The target is a LarC family nickel insertion protein from Bacillales.

Target sequence: MNQNEVISILECQMDDMTGEALGFAMEKLLEAGALDVYHTPIYMKKSRPGVLLTTLAPKKLESTLTNILLEETTTLGVRASASTRTILERKIVTVDTPYGPIRTKQAIKDGRIIRALPEYEDVKRVAREHNLPFQKVYRAVLDTKHE

Starting nanobody, numbered sequentially along the chain: QVQLVESGGGLVQAGGSLRLSCAASGRTFDIPAMGWFRQAPGKEREIVGAIFWLAGITYYADSVRGRVTISRDYAQNTVYLQMNSLKPEDTAVYYCAATDLYYVEFEEFEPAAYYWGQGTQVTVSS

The two are predicted to dock like this:
Amino acid sequence: MNQNEVISILECQMDDMTGEALGFAMEKLLEAGALDVYHTPIYMKKSRPGVLLTTLAPKKLESTLTNILLEETTTLGVRASASTRTILERKIVTVDTPYGPIRTKQAIKDGRIIRALPEYEDVKRVAREHNLPFQKVYRAVLDTKHE
Amino acid sequence: QVQLVESGGGLVQAGGSLRLSCAASGRTFDIPAMGWFRQAPGKEREIVGAIFWLAGITYYADSVRGRVTISRDYAQNTVYLQMNSLKPEDTAVYYCAATDLYYVEFEEFEPAAYYWGQGTQVTVSS
């Protein structure tokens, strides 16, 4: 039972940003430690199409991510709210496969690993290097014993 | 794809300062975070701090908070570790590391790190 527990939800809406500028802002937020960033199509006043940009933030990063939103979007303000969440404990381990090591994210509940999924970037890299289908490399991780 | 080269290590007297550099080359556009680690003789490697490339946001281990500063030169793809008020217990090999994974918390950076430099020795004399 993990309580990561209070997160900040940061919201702003715009009808005057290009997709490229919005994409840059989203990348910057993710690289700065946002838990997730997404946008939702909305209709704003006068039925103008726009986007609602939502950033899920660790509480300790609320100010930092708010400043990024203010600098990188056309918004004049950012709404902040708090939310709780229930999350599984997680652990990154390296699994040795016949095709090389692959970082793998384990989900843990009540002290037990309930699933282990390989990192996409590692599977992609290994699959390309060995000229193998993505699923073949992915399955090699799943077939490896976990201790 | 990404190579990391540390420099700036050496011998310094207690109370002194030292700046380490880590030059990154290759496909650095895919590197959301870089950081510094150290390993003292006979001890486990520990994180010193990390920086996110795009936003320039830094995080530090409690053991060094207030005495170190991580900064970057984005144009030269170089990350710096400025260490002040050095103590003999800061003696260690210092490593630069980088991850190509997003959504990594500071506490998860070490297992997420994929690219590692060769290390540079820092020795603080008493």
């Amino acid at each position: 039972m993990n309580q990561n527990e209070v997160i900040s939800i940061l919201e702003c809406q715009m009808d005057d940003m290009t997709g490229e500028a919005l994409g840059f802002a989203m990348e910057k937020l993710l690289e700065a430690g946002a838990l997730d960033v997404y946008h939702t199509p909305i209709y704003m006043k006068k039925s103008r199409p726009g986007v609602l940009l939502t950033t899920l933030a660790p509480k300790k990063l609320e100010s930092t991510l708010t400043n990024i939103l203010l600098e990188e979007t056309t918004t004049l303000g950012v709404r902040a709210s708090a939310s709780t969440r229930t999350i599984l404990e997680r652990k990154i381990v390296t699994v040795d496969t016949p095709y090389g090591p692959i970082r793998t994210k384990q989900a843990i509940k009540d002290g037990r690993i309930i699933r282990a999924l390989p990192e996409y970037e590692d599977v992609k890299r290994v699959a390309r290097e060995h000229n193998l289908p993505f699923q073949k490399v992915y399955r090699a991780v799943l077939d490896t014993k976990h201790e | 794809q990404v190579q990391l080269v540390e420099s700036g290590g050496g011998l310094v007297q207690a109370g002194g300062s030292l700046r380490l550099s880590c030059a990154a080359s290759g496909r650095t556009f895919d590197i959301p975070a870089m950081g510094w680690f150290r390993q003292a003789p006979g001890k486990e490697r520990e994180i010193v701090g990390a920086i996110f490339w795009l936003a320039g946001i830094t995080y530090y281990a409690d053991s060094v908070r207030g005495r170190v500063t991580i900064s970057r030169d984005y144009a030269q793809n170089t990350v710096y570790l400025q260490m002040n008020s050095l103590k003999p217990e800061d003696t260690a090999v210092y490593y630069c590391a980088a991850t190509d994974l997003y959504y990594v918390e500071f506490e998860e950076f070490e297992p997420a790190a994929y690219y590692w430099g060769q290390g540079t020795q820092v020795t603080v004399s008493s």

All structures and binding effects described here are computed predictions, not measurements.

## Candidate 1

Problem: Is the Tyr59Arg/Tyr102Val/Tyr103Pro variant predicted to outperform the starting nanobody at binding?

Solution: No, it is predicted to underperform. The mutations remove tyrosines from CDR2 (position 59) and CDR3 (102 and 103). Neither design can be placed reliably on the target, so contacts cannot explain the drop. The starting design remains the template, the best so far on which each candidate is built.

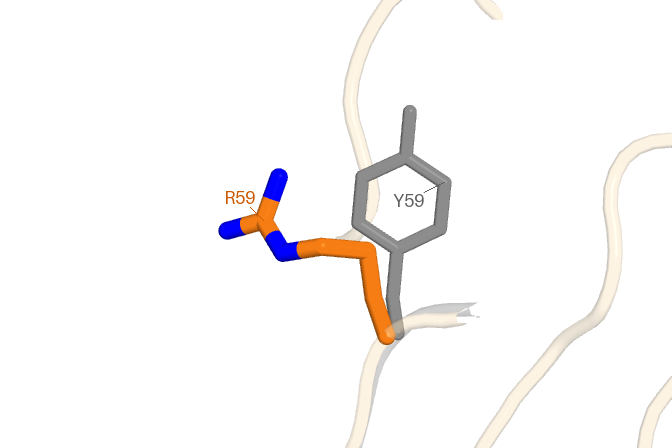
Tyr59Arg, with the old binder overlaid on the new pose; old side chains are gray, new ones orange and target residues blue, though none is near enough to appear here. These views use one predicted model apiece and draw its polar contacts as dashes; the text goes by what most predictions agree on, which may be fewer bonds.

## Candidate 2

Problem: Does Leu54Lys/Thr99Val/Tyr103Arg compromise predicted recognition of the target?

Solution: No, predicted recognition improves greatly, and a defined pose emerges. In CDR2, Lys54 lies against target Glu31 and forms a salt bridge with it. In CDR3, Arg103 rests on target Leu30 and Leu35 and pairs with target Asp36, while Val99 makes no consistent contact. Long, positive side chains plausibly suit this patch, where acids sit beside nonpolar surface, though no single mutation can be credited yet. All three enter the template.

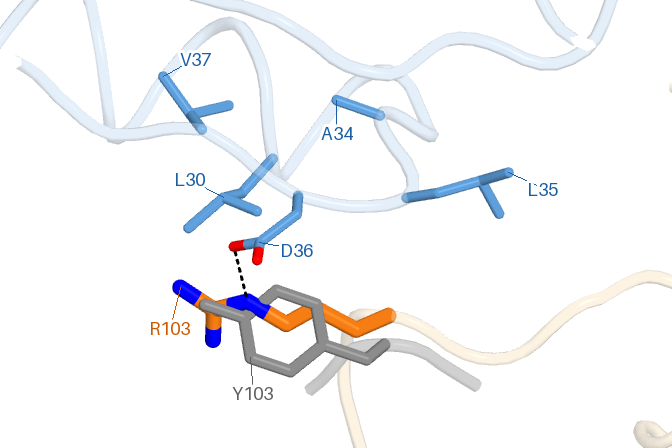
Binder Tyr103Arg with target Leu30, Leu35 and Asp36.

## Candidate 3

Problem: Is Glu108Asp/Ala112Leu an upgrade?

Solution: Yes, a large predicted upgrade. In CDR3, the shorter Asp108 keeps the salt bridge to target Arg90 and now also meets target Ile92. Ala112 only grazes target Ile92 and Arg103, whereas Leu112 packs against Ile92 and makes a backbone hydrogen bond to that arginine. Binder Glu107 also replaces Glu105 in pairing with target Arg90. Better burial of the hydrophobic Ile92 may explain the joint gain. Both mutations are kept.

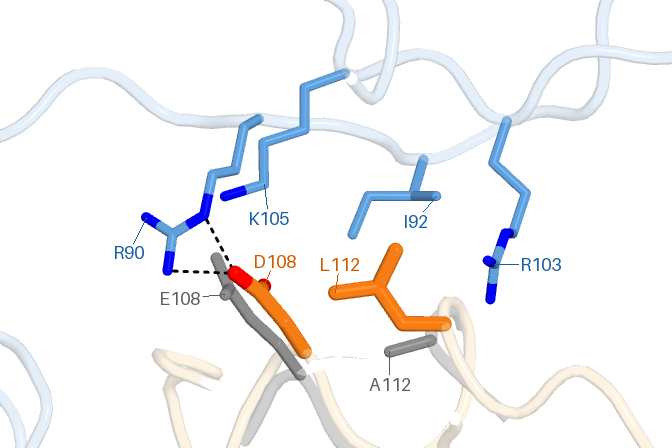
Glu108Asp/Ala112Leu with target Arg90, Ile92, Arg103 and Lys105.

## Candidate 4

Problem: If Leu101Tyr/Tyr114Phe were made, would predicted binding suffer?

Solution: Yes, predicted binding would suffer badly. In CDR3, Leu101 nestles against target Arg103, Glu119 and Glu121, but the bulkier tyrosine contacts target Lys105 instead. Phe114 stays on target Arg103 and adds Ile92. Elsewhere, binder Glu107 loses its bridge to target Arg90, and binder Asp108 leaves Ile92. Together the mutations seem to unsettle the loop, and neither is kept.

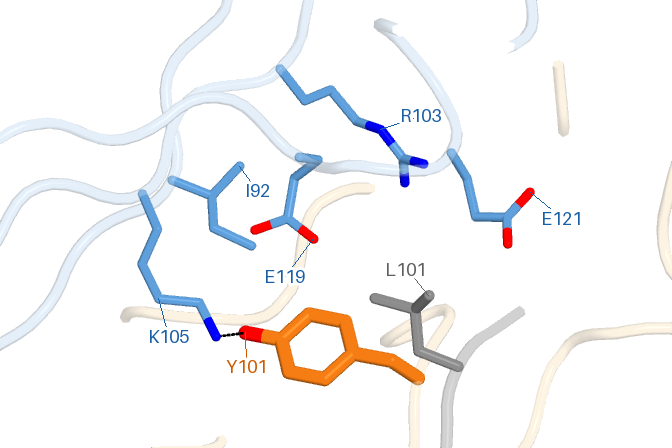
Leu101Tyr with target Arg103, Lys105, Glu119 and Glu121.

## Candidate 5

Problem: Is the Tyr59Arg/Tyr114Gln variant expected to bind better than the template?

Solution: No, it is expected to bind far worse. In the template, Tyr59 leans on target Lys60 and Tyr114 on target Arg103; the variant has no dependable pose. Aromatic rings make good resting surfaces for long, positive side chains. Both rings are lost here, and Arg59 may also repel target Lys60. The template stands.

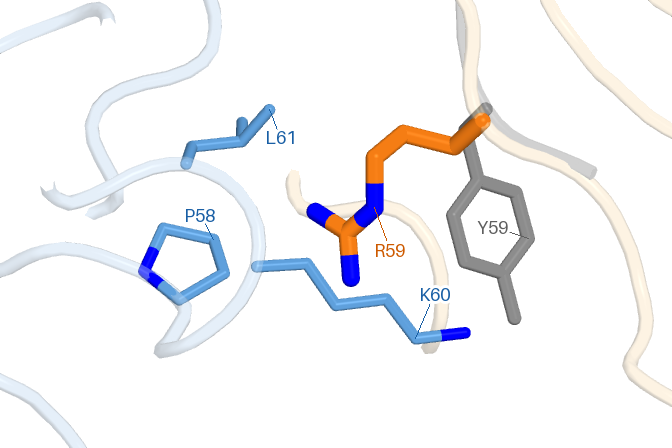
Tyr59Arg, overlaid on the template's pose, with target Pro58, Lys60 and Leu61.

## Candidate 6

Problem: Does Phe106Tyr compromise modelled recognition of the target?

Solution: Yes, modelled recognition is severely compromised. Phe106, in CDR3, has no persistent target contact in this template, yet adding a hydroxyl leaves the binder without a reliable pose. The contacts do not explain this sensitivity. Phe106 stays.

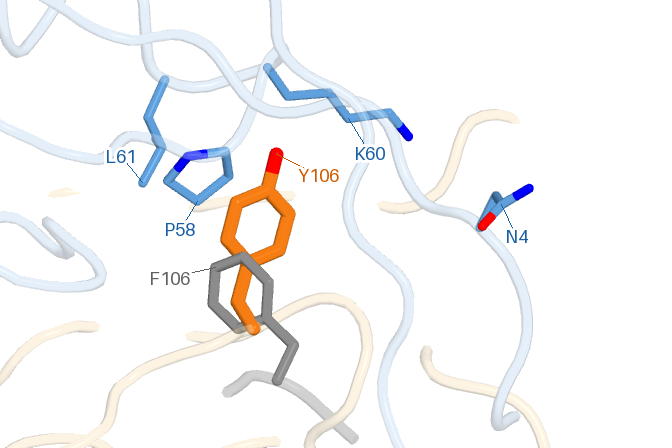
Phe106Tyr with target Asn4, Pro58, Lys60 and Leu61.

## Candidate 7

Problem: Is Phe52Arg/Tyr102Arg/Arg103Tyr in the binder an upgrade?

Solution: No, a steep predicted downgrade. In the template, Phe52 of CDR2 covers target Ala32 and Gly33, Tyr102 lies on target Leu30 and Glu31, and binder Arg103 bridges to target Asp36. The variant cannot be placed with confidence. Trading two rings for charges while removing the partner of Asp36 probably spoils this patch, but the effects cannot be separated. None is kept.

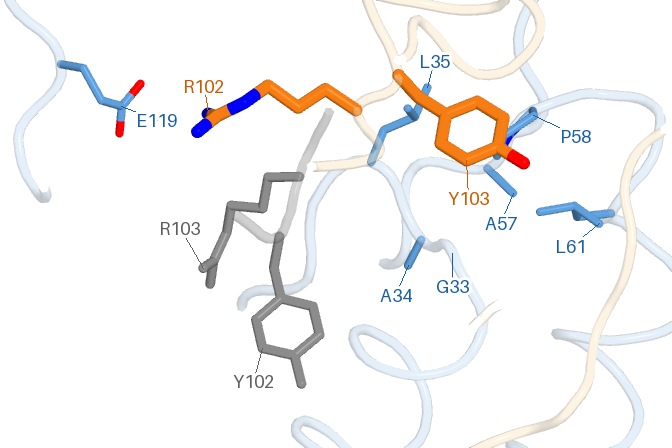
Binder Tyr102Arg/Arg103Tyr, overlaid on the template's pose, with target residues including Gly33, Leu35, Pro58 and Leu61.

## Candidate 8

Problem: If the binder carried Asp100Asn/Arg103Asn/Tyr114Thr, would computed binding suffer?

Solution: Yes, computed binding would suffer greatly. Binder Asp100 pairs with target Arg103, which Tyr114 also touches, while the binder's own Arg103 pairs with target Asp36. Neutral asparagines cannot form these salt bridges, and threonine offers much less surface than tyrosine. Those CDR3 losses may be why no clear pose remains. The template is unchanged.

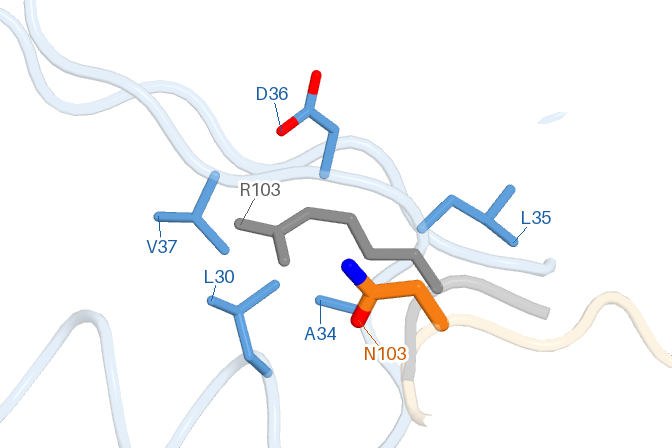
Binder Arg103Asn with target Leu30, Leu35 and Asp36.

## Candidate 9

Problem: Does the Pro111Ala variant outperform the template in predicted binding?

Solution: No, they are predicted to perform alike. Proline and alanine at this CDR3 position both sit against target Ile92. A small nonpolar side chain appears sufficient, with no evident need for proline's rigid ring. With nothing gained, Pro111 stays.

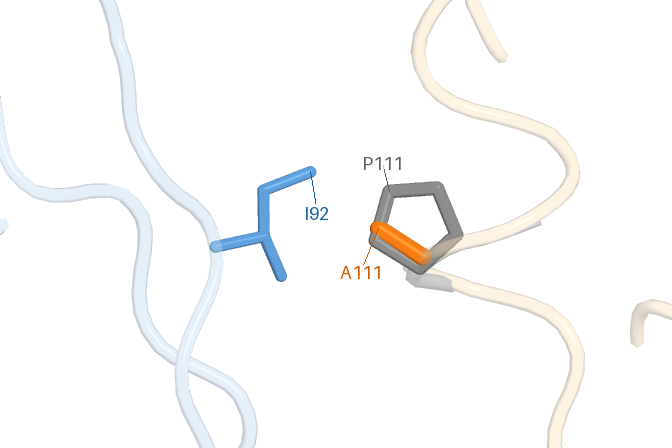
Pro111Ala with target Ile92.

## Candidate 10

Problem: Does binder Arg103Tyr alone compromise predicted recognition?

Solution: Yes, predicted recognition falls sharply. Restoring the original tyrosine removes the charge that pairs with target Asp36 and the flexible stem lying on target Leu30 and Leu35, and the pose becomes uncertain. This isolates one mutation from candidate 2 and shows that the template depends on it, probably because arginine serves both the acid and the leucines. Binder Arg103 stays.

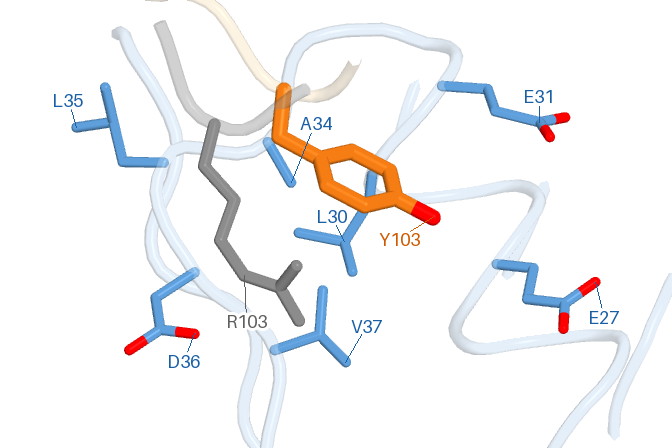
Binder Arg103Tyr with target Leu30, Glu31, Leu35 and Asp36.

## Candidate 11

Problem: Is Tyr59Leu/Tyr102Arg/Tyr114Pro an upgrade?

Solution: No, a major predicted downgrade. Leu59 keeps contact with target Lys60 and adds Leu61. However, Arg102 gives up the tyrosine's hold on target Leu30 and Glu31, Pro114 merely brushes target Arg103, and binder Arg103 slips off target Leu35. Binder Tyr60 gains a backbone hydrogen bond to target Lys60, and binder Glu105 a salt bridge to target Arg90, but the lost packing apparently matters more. The template stands.

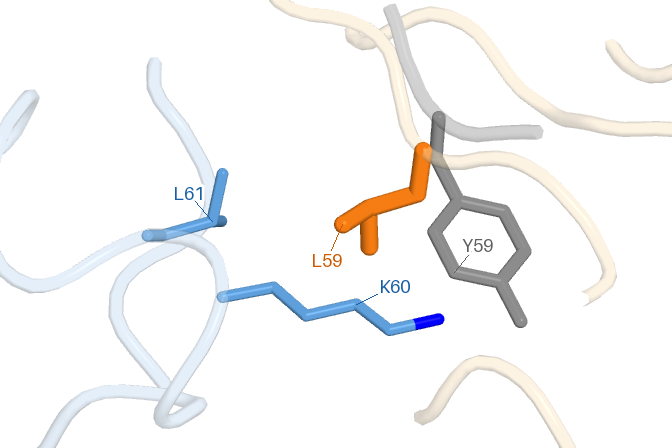
Tyr59Leu with target Lys60 and Leu61.

## Candidate 12

Problem: If Phe52Leu/Arg103Tyr/Tyr114Phe were made in the binder, would modelled binding suffer?

Solution: Yes, modelled binding would suffer heavily. Leu52 hardly reaches target Ala32 and Gly33. Tyr103 only skims target Ala34 and Leu35, with no bridge to Asp36, while Phe114 remains on target Arg103. Binder Asp62 and Tyr102 lose target Lys60 and Leu30, respectively, although Ile57 and Glu105 gain target Leu61 and Arg90. Arg103Tyr is very harmful alone, so the other two mutations cannot be judged. None is kept.

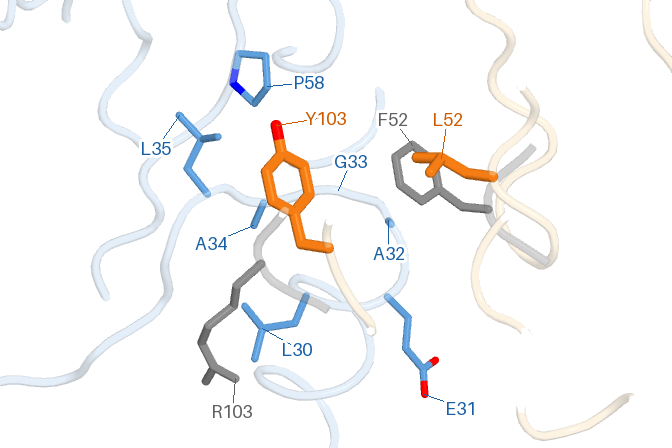
Binder Phe52Leu/Arg103Tyr with target Ala32, Gly33, Ala34 and Leu35.

## Candidate 13

Problem: Is the Ile57Gln/Phe106Ile/Leu112Gln variant predicted to outperform the template at binding?

Solution: No, it is predicted to underperform by a wide margin, with no trustworthy pose. In the template, Ile57 of CDR2 touches target Ala32 and Thr64, Phe106 has no stable partner, and Leu112 covers target Ile92. Polar glutamine may be a poor match for Ile92, but any of the three mutations could contribute. The template is unchanged.

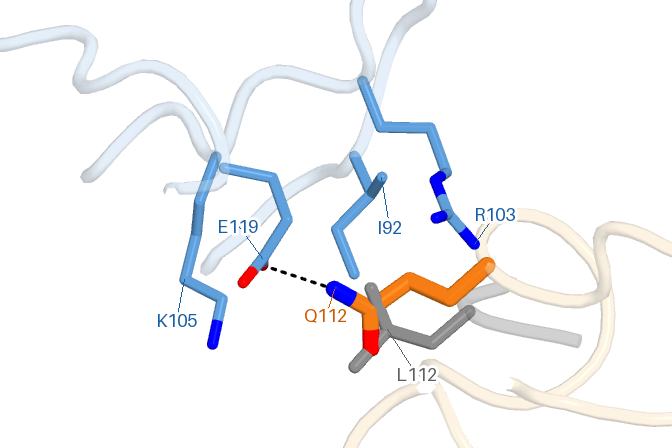
Leu112Gln with target Ile92, Arg103, Lys105 and Glu119.

## Candidate 14

Problem: Does Ile57Asn compromise computed recognition of the target?

Solution: No, computed recognition improves. Asn57 preserves the contacts with target Ala32 and Thr64 and adds a hydrogen bond to the Ala32 backbone, which isoleucine's side chain cannot make. Binder Phe52 now reaches target Leu61, framework Tyr60 gains a backbone hydrogen bond to target Lys60, and binder Asp100 no longer sits near the like-charged target Asp122. The small amide seems to seat CDR2 better. Asn57 joins the template.

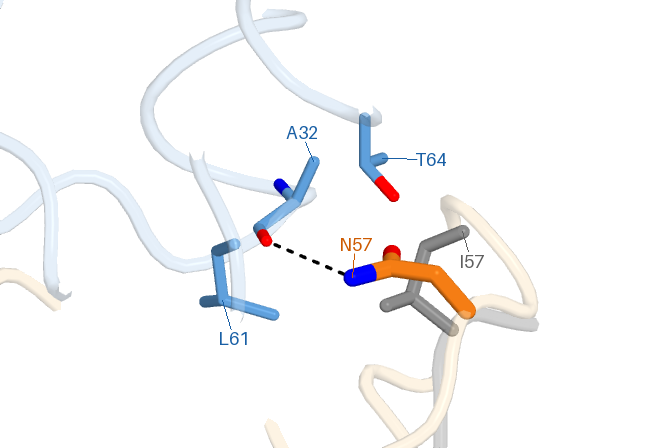
Ile57Asn with target Ala32, Leu61 and Thr64.

## Candidate 15

Problem: Is Phe52Tyr an upgrade?

Solution: No, the prediction is more of a sidegrade. Either ring lies over target Ala32, Gly33 and Leu61, and the hydroxyl adds no new contact. The flat aromatic face is probably what matters against this surface. The template keeps Phe52.

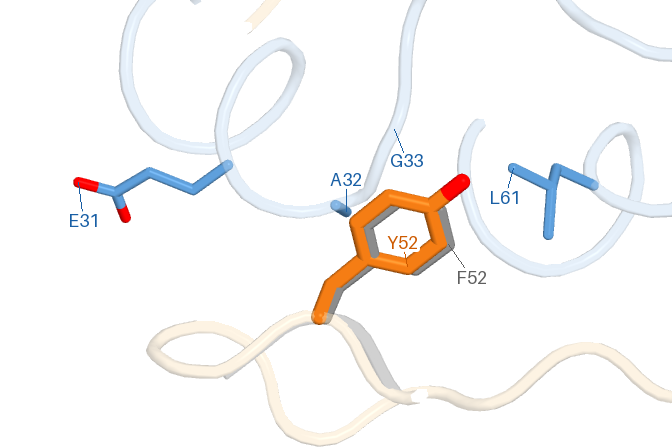
Phe52Tyr with target Glu31, Ala32, Gly33 and Leu61.

## Candidate 16

Problem: If the binder carried Phe52Trp/Asp100Pro/Arg103Gln, would predicted binding suffer?

Solution: Yes, predicted binding would suffer severely, and the pose is no longer well defined. Pro100 cannot replace the salt bridge to target Arg103, nor Gln103 the one to target Asp36. Tryptophan might also crowd target Ala32 and Gly33, but its effect is not isolated from the lost charges. None is kept.

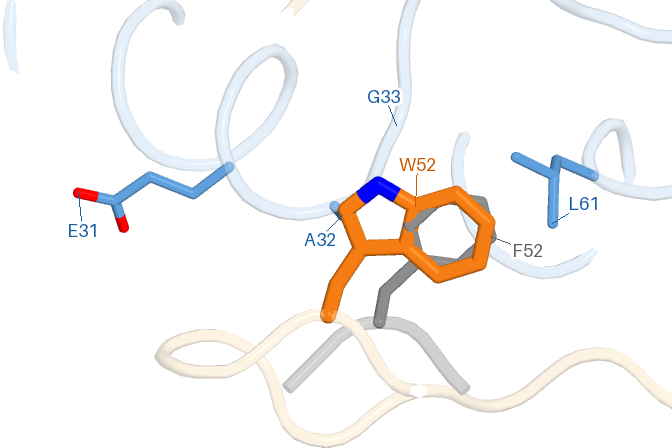
Phe52Trp with target Glu31, Ala32, Gly33 and Leu61.

## Candidate 17

Problem: Is the Val104Met variant expected to bind better than the template?

Solution: No, it is expected to bind much worse and has no convincing pose. Val104 makes only glancing contact with target Leu35, which does not explain so large a loss. Compact, branched valine may help shape CDR3 beside binder Arg103 in a way that long, flexible methionine cannot. Val104 stays.

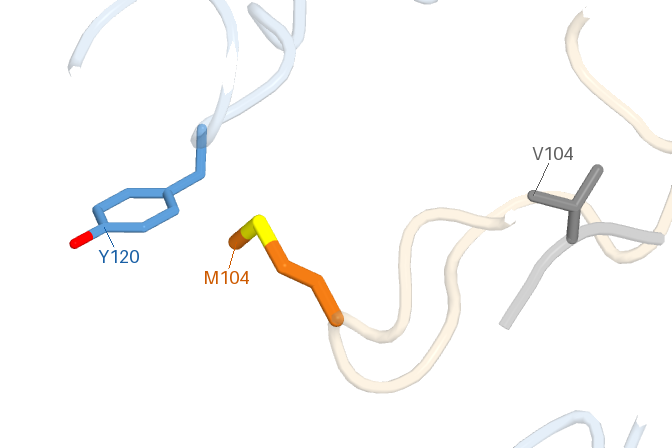
Val104Met, overlaid on the template's pose, with target Tyr120.

## Candidate 18

Problem: Does Leu112Gly compromise modelled recognition of the target?

Solution: Yes, modelled recognition is badly compromised. Leu112 presses against target Ile92 and Arg103 and makes a backbone hydrogen bond to the latter; with glycine, no reliable pose is found. Glycine removes the side chain and loosens the backbone. Since alanine and glutamine here also belong to poorer designs, hydrophobic bulk seems to matter. Leu112 stays.

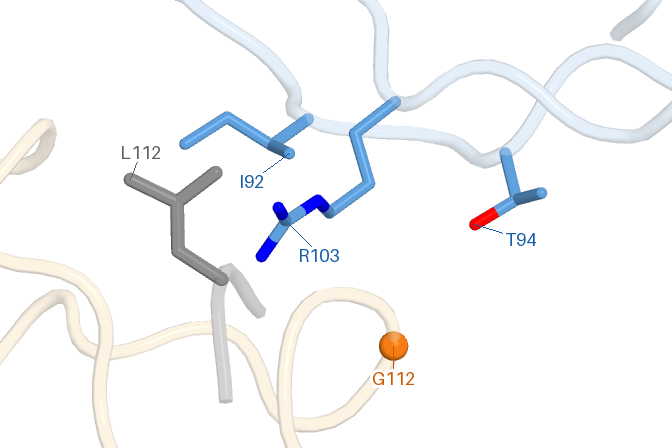
Leu112Gly, overlaid on the template's pose, with target Ile92, Thr94 and Arg103.

## What the predictions favor

The best design is candidate 14, which carries Leu54Lys/Ile57Asn/Thr99Val/Tyr103Arg/Glu108Asp/Ala112Leu. It is predicted to bind far better than the starting nanobody, with a confidently modelled interface.

Final sequence: QVQLVESGGGLVQAGGSLRLSCAASGRTFDIPAMGWFRQAPGKEREIVGAIFWKAGNTYYADSVRGRVTISRDYAQNTVYLQMNSLKPEDTAVYYCAAVDLYRVEFEDFEPLAYYWGQGTQVTVSS

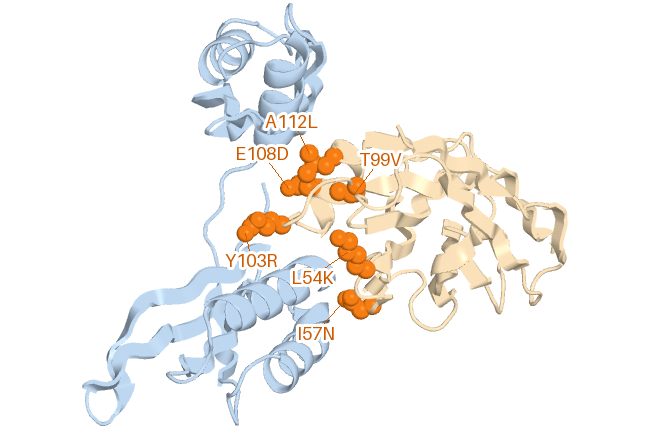
The whole final complex, with the target pale blue, the binder pale orange and side chains that differ from the start as orange spheres.

The predictions favor a binder that matches two oppositely charged patches and covers the nonpolar surface in each. Around target Glu31 and Asp36, they favor long, positive side chains. Binder Arg103 has the clearest support, while Lys54 arrives only in combination. Binder Tyr102 adds aromatic packing on target Leu30 and Glu31.

Around target Arg90, Arg103 and Lys105, the favored design presents acids from CDR3: Asp100, Glu107 and Asp108. Target Ile92 calls for hydrophobic bulk, supplied by Leu112, with either proline or alanine at binder position 111. Binder Leu101 and Tyr114 lie against target Arg103, though their value is inferred from combined mutations.

In CDR2, the predictions favor phenylalanine or tyrosine at 52 over target Ala32 and Gly33, and asparagine at 57 to hydrogen-bond to the target backbone. Binder Tyr59 and framework Asp62 offer target Lys60 a ring and an opposite charge.

The predictions argue against removing the charge at binder position 103, stripping the side chain from 112, or exchanging several interface rings for charged or smaller residues. They also disfavor Val104Met and Phe106Tyr, although Phe106 shows steady packing on target Pro58 and Leu61 only in the final design. A residue with little visible contact is not necessarily free to change.